Side-chain swaps in a minibinder against a Burkholderiales DUF4936 protein

How can a helical binder cover a patch of small, mostly nonpolar side chains while also accommodating the charged groups on either side? That is the problem posed by this site on a DUF4936 domain-containing protein from Burkholderiales. All structures and binding effects described here are computed predictions, not laboratory measurements.

Target sequence: MPSLAGPRALFIYYRVSQARRADAFVAITALQQGLMRRLPGVQARLWCRSDEQASDAVEQTWMEVYEHPEGVDALCEQVLREQVQALPAGLIGPRHTEAFEPLGDVPPPFLTPEA

Starting binder, 73 residues: SPEERRRLLRRLRRLIQQIKQLKEIAKALGEFVKNSKDEEEKKAFTKLFKMTGEDIEDVVEDYKEVARRLAAQ

The predicted pose of the binder on its target:
């Protein structure tokens, strides 16, 4: 039965030092590829806070985004927790996880009434 | 069907690109294992390297299956 509760999405952010950016990018993307294969339908994205990407900041804030058409469930969260244990200690800062549900589509603009 | 063939061709192209990306990841992880001075970090990168290799094998098997279906069209 398809869920109409809106696809729950998971947002995970942390700090990554300049010295570890290349290592972290490879490690995180490796885990994301593995996750998407283990859990068909999961889509993974990786973002950097835009004002930090253009500067030579000592640290950057990265955001992992996980989505699924039926919502990200507890199994996905469990796999993510297990995968993080495979990361070298100190490669990334503490992970902050937040789950969001959509509130609905943005309403279309008001149509001009006909007389 | 021509539409099924087009779907399989798109699938095949995505699998080829995924294999390419995973091989680049594995290459980078191999270098991190080789260059790491910290034993615990080396262990972690080694594990990621092995996991990525397993993913490559899985994608290659998917690739072979799609190629087989296309040949049978």

The binder's first helix lies along target D23, V26, T29, A30 and Q33. Its second helix covers target A27, L31, A86 and the loop residue P88, with salt bridges to target R20 and R37 at either end. All swaps are in the binder.

The first mutant carries V59→A, at a second-helix valine that rests against target R37. Computed binding goes up sharply, and this becomes the best design so far. The alanine only grazes the arginine, but binder Q18 now packs against it and hydrogen-bonds to it, while binder Q21 gains a hydrogen bond to target Q33. Trimming the valine probably makes room for these polar contacts.

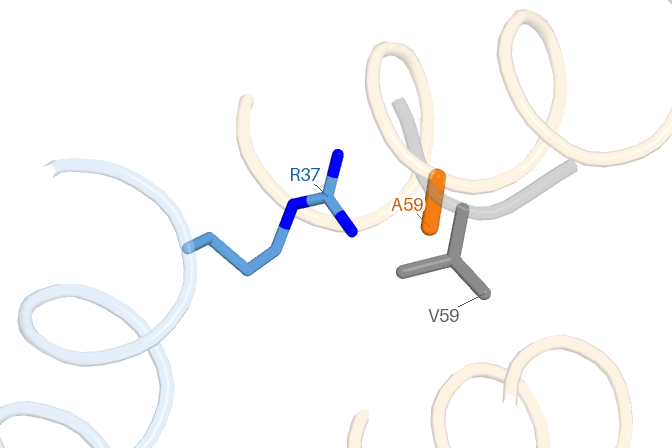
V59→A beside target R37, with the old side chain gray, the new one orange and the target blue. Throughout, dashed lines are the polar contacts of just the one model drawn; the description keeps to bonds found in a majority of the models.

On this A59 background, K37→E reverses the charge of a binder loop residue that has no lasting contact with the target. Predicted binding is essentially unchanged, and the swap is not kept. The glutamate finds no partner either, which likely explains the indifference.

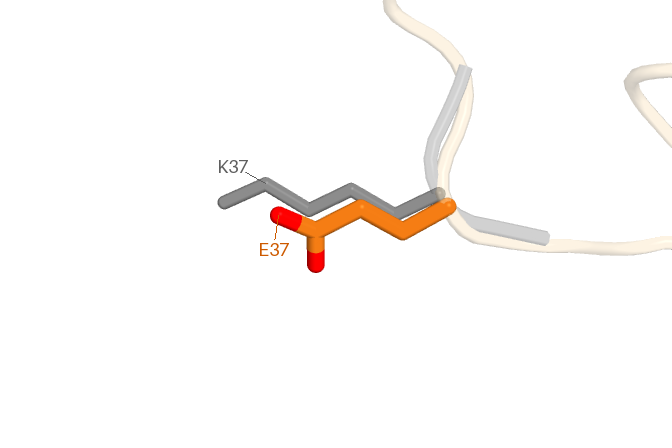
K37→E, with no target residue near enough to draw.

Q18→Y/F32→H alters two first-helix residues: the glutamine bonded to target R37 and the phenylalanine lying on target D23 and V26. The mutant is a far poorer predicted binder. It cannot be placed reliably on the target. Tyrosine may be too bulky for the glutamine's role, but the two swaps cannot be judged separately.

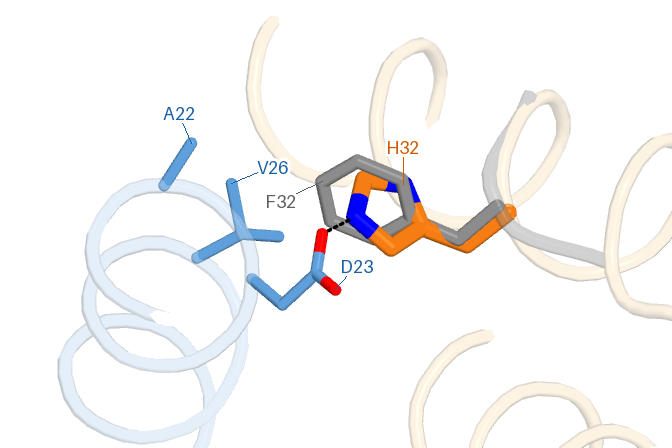
F32→H with target A22, D23 and V26.

F32→H/A44→F pairs the same histidine with a swap at the second-helix alanine that touches target P88. Predicted affinity is lower than for the best design so far. The histidine keeps the old contacts and hydrogen-bonds to target D23, and the new phenylalanine reaches target A27, A86, L87 and P88. However, binder F45 loses target P88 and binder K47 loses target A86, so the added ring may displace its neighbors, though neither swap is isolated.

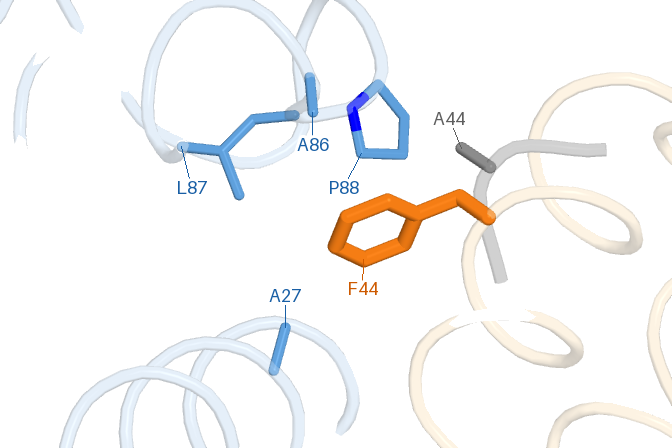
A44→F with target A27, A86, L87 and P88.

In I25→S/A44→V, the residues replaced are the first-helix isoleucine on target T29 and A30 and the alanine against target P88. Computed binding falls steeply. No dependable bound arrangement emerges. Serine would remove nonpolar surface and valine could crowd the target loop, and either or both may be responsible.

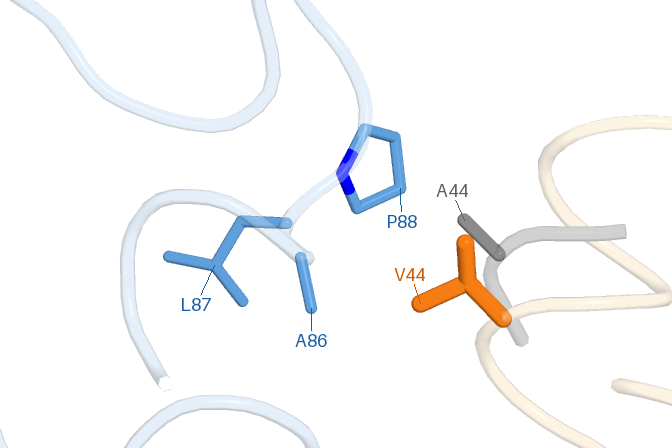
A44→V with target A86, L87 and P88.

L22→M/F45→L changes a first-helix leucine touching target Q33 and a second-helix phenylalanine touching target D23 and P88. Predicted binding is greatly reduced. The methionine adds contact with target R37, while the new leucine retains only target P88. Binder Q21 loses its hydrogen bond to target Q33, and binder F32 shifts from target V26 to L91, suggesting that both ends of the interface are disturbed.

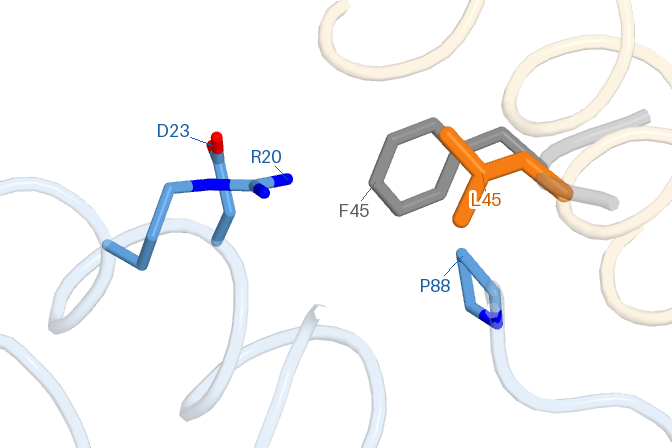
F45→L with target R20, D23 and P88.

D58→M replaces a second-helix aspartate that just brushes target R37. Computed binding goes down. A backbone hydrogen bond to that arginine appears, but the long nonpolar side chain is probably a poor match for such charged surroundings.

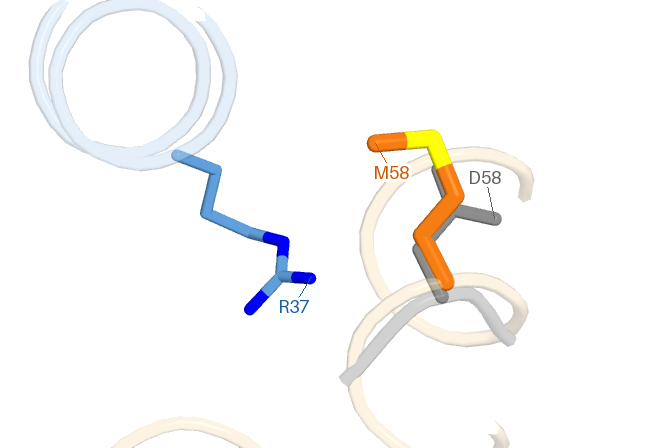
D58→M with target R37.

F45→M exchanges the ring lying on target D23 and P88 for a flexible chain. The result is a poorer predicted binder. Methionine touches target A27 and P88, while binder F32 loses target V26 and binder K47 loses target A86. The rigid ring may help hold the surrounding side chains in place.

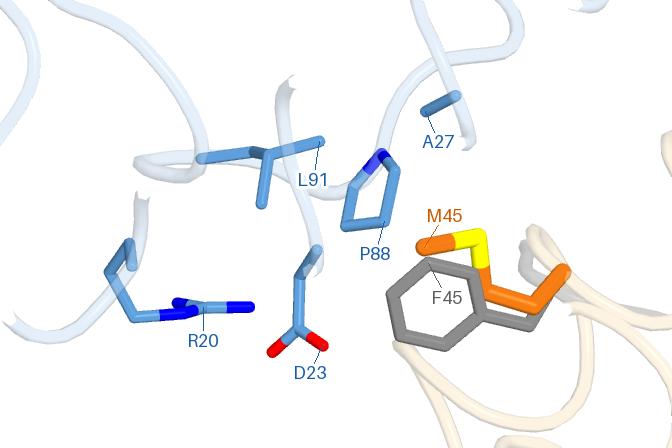
F45→M with target R20, D23, A27, P88 and L91.

With L29→I, the first-helix leucine against target V26 becomes its isomer. Predicted affinity is much lower. Isoleucine still touches that valine; elsewhere, binder E41 loses target P88, while binder M51 and A59 settle against target A86 and R37, respectively. These shifts do not explain so large a drop, although branching next to the backbone may fit this helical position badly.

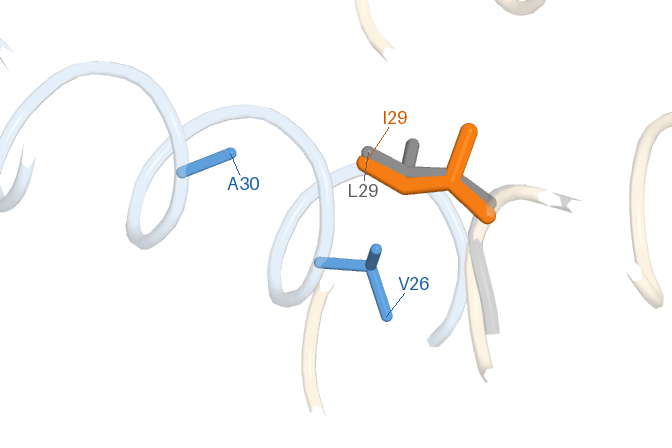
L29→I with target V26 and A30.

L48→F/A59→Y places aromatic rings at two second-helix sites, the leucine on target A27 and L31 and the alanine near target R37. Computed binding drops a long way. The prediction settles on no clear placement. Crowding is plausible at either site, particularly as position 59 favors alanine over valine.

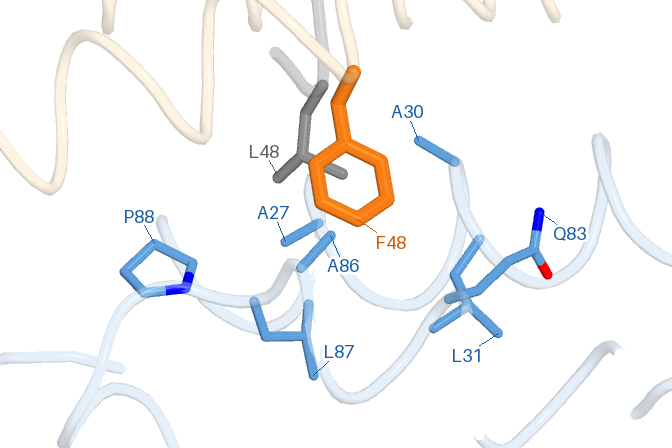
L48→F with target A27, A30, L31, Q83, A86, L87 and P88.

E41→W replaces a second-helix glutamate that forms a salt bridge with target R20, touches target P88 and sits near the like charge of target D23. Predicted binding is reduced. Tryptophan lies against target R20, P88 and L91 and hydrogen-bonds to the backbone of target A89. The salt bridge seems to be worth more than these contacts and the relief of repulsion together.

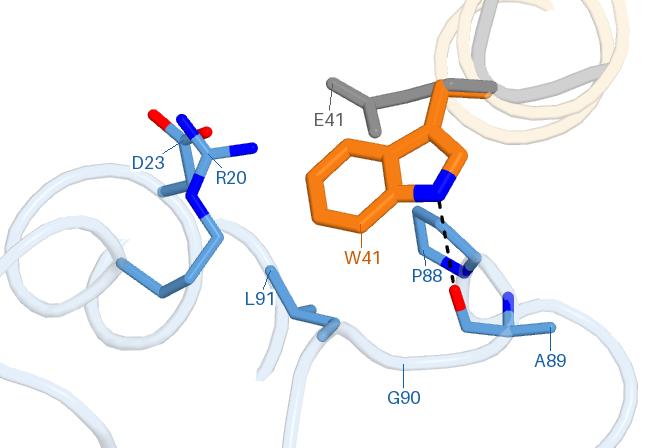
E41→W with target R20, D23, P88, A89, G90 and L91.

F32→P puts proline in place of the ring on target D23 and V26. Predicted affinity stays about level, and the phenylalanine is retained. Proline touches only target D23, and binder K47 loses target A86, but binder I25 gains target Q33 and binder F45 gains target L91. These changes may offset one another, and proline may do little harm this late in the first helix.

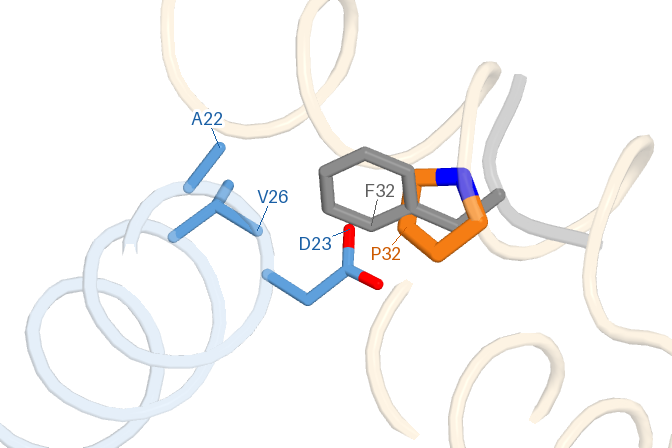
F32→P with target A22, D23 and V26.

D55→P introduces proline at a second-helix aspartate that leans on target R37. This mutant is a much poorer predicted binder. Its position on the target is uncertain. Proline lacks the backbone hydrogen needed within a helix, so it probably distorts the segment facing the arginine.

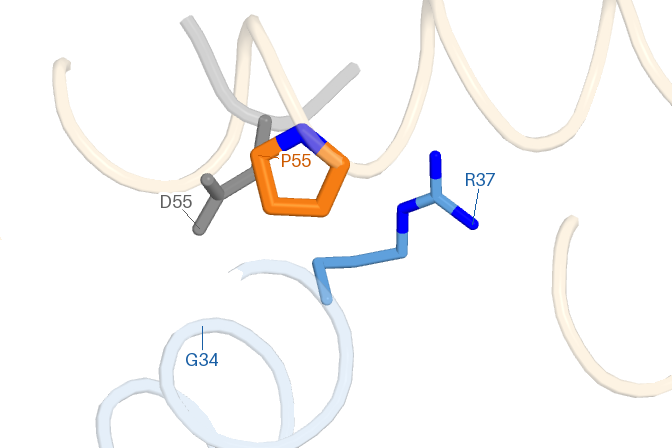
D55→P with target G34 and R37.

L48→W enlarges the side chain covering target A27 and L31. Predicted affinity is lower. Tryptophan spreads across target A30, L31, Q83, A86 and L87 and hydrogen-bonds to the backbone of target A86, but leaves target A27. Leucine's fit between the target helices appears to matter more than the breadth of contact.

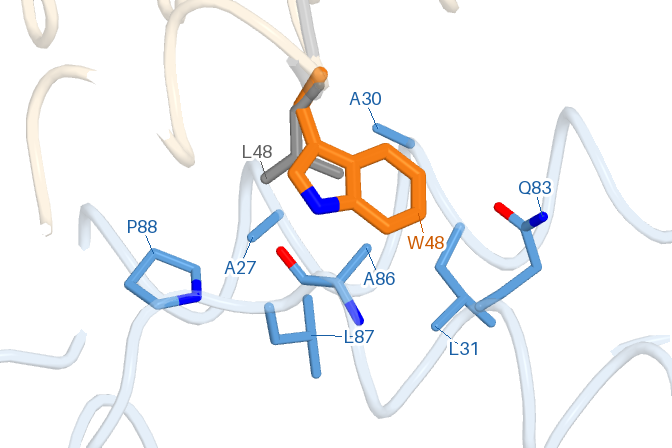
L48→W with target A27, A30, L31, Q83, A86, L87 and P88.

I25→L moves the branch point of the residue on target T29 and A30. Computed binding hardly moves, and isoleucine stays. Leucine preserves both contacts and adds target V26, suggesting that either aliphatic shape serves here.

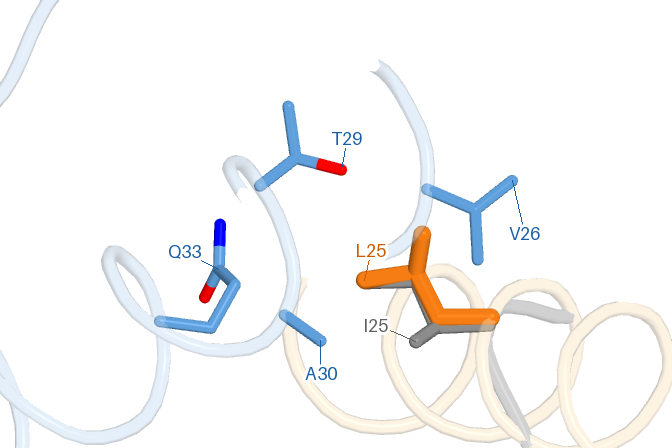
I25→L with target V26, T29, A30 and Q33.

A44→S/L48→R changes the alanine beside target P88 and the leucine on target A27 and L31. Predicted binding is severely reduced. No convincing complex is found. Burying a charge among nonpolar target residues is a likely cause, though the serine may contribute.

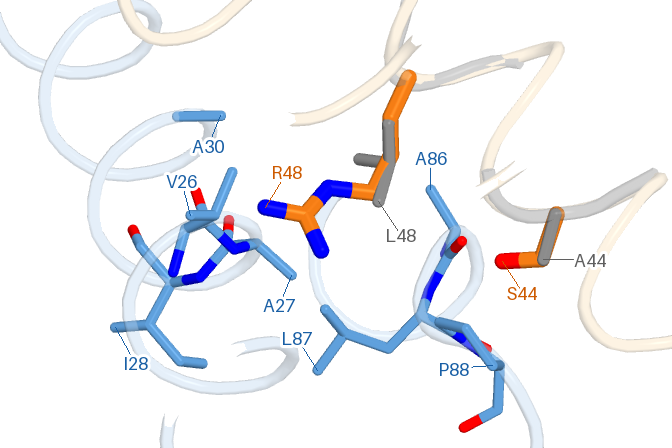
A44→S/L48→R laid onto the earlier design's pose, with target V26, A27, I28, A30, A86, L87 and P88.

F45→E/D55→S replaces the ring on target D23 and P88 and the aspartate against target R37. Computed binding goes far down. There is no trustworthy pose to inspect, but glutamate would give up the ring's packing and could be repelled by target D23. The serine's share is unknown.

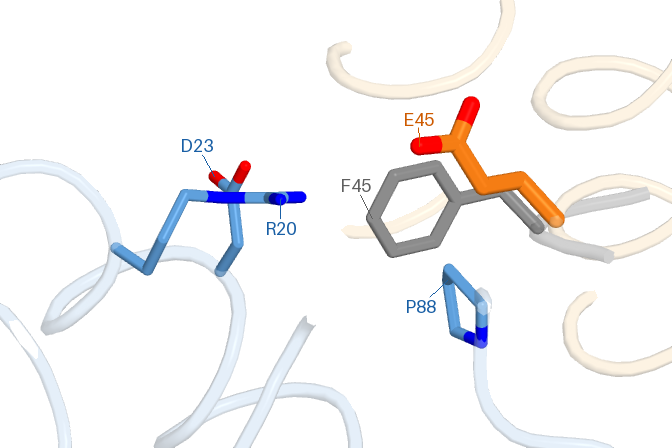
F45→E laid onto the earlier design's pose, with target R20, D23 and P88.

E24→Q/D58→S neutralizes a first-helix glutamate without a steady target partner and the aspartate that skims target R37. Predicted binding is improved, and both swaps join A59 in the best design so far. The glutamine remains out of contact, while serine makes both side-chain and backbone hydrogen bonds with target R37. A short polar group plausibly suits that spot, although a contribution from the glutamine cannot be excluded.

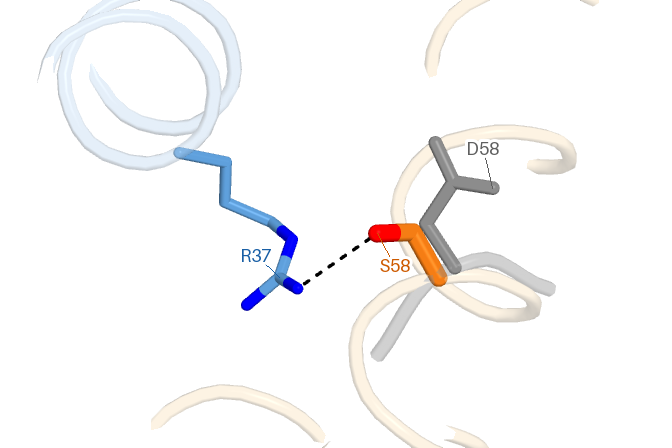
D58→S with target R37.

From that design, L29→M/S58→E alters the leucine on target V26 and the serine bonded to target R37. Predicted affinity is far lower. Methionine keeps the valine contact and glutamate trades the hydrogen bonds for a salt bridge, while binder F32 loses target V26 and binder K47 loses target A86. Either longer chain might shift the binder's seating, and the new salt bridge apparently does not compensate.

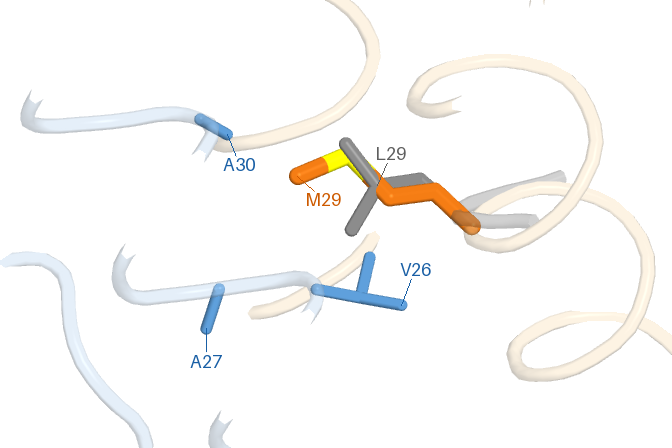
L29→M with target V26, A27 and A30.

The best design overall carries E24→Q/D58→S/V59→A. It is a far better predicted binder than the starting design, and its interface is modelled with confidence.

Final sequence: SPEERRRLLRRLRRLIQQIKQLKQIAKALGEFVKNSKDEEEKKAFTKLFKMTGEDIESAVEDYKEVARRLAAQ

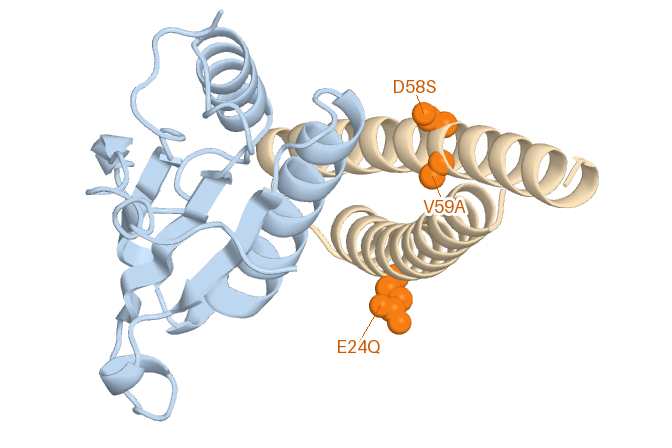
The final complex, with the target pale blue, the binder pale orange and the side chains that differ from the start as orange spheres.

The predictions favor a binder that surrounds target R37 with polar partners and leaves them room. Binder Q18 and S58 supply hydrogen bonds, D62 a salt bridge, and D55 and a small A59 the packing, while binder Q18 and Q21 also bond to target Q33. At the opposite end, they favor keeping binder E41 paired with target R20.

Between these arginines, the favored side chains are nonpolar and closely fitted: leucine at binder position 29 on target V26, leucine at 48 on target A27 and L31, and phenylalanine at 45 on target D23 and P88. Isoleucine or leucine serves at 25. Alanine remains the choice at 44, although its replacements appear only alongside other swaps. Binder position 32 tolerates proline, and loop position 37 tolerates charge reversal. The predictions argue against charges in the nonpolar center, proline within the second helix, long side chains at 58, and large rings that add contacts at the expense of an existing fit or salt bridge.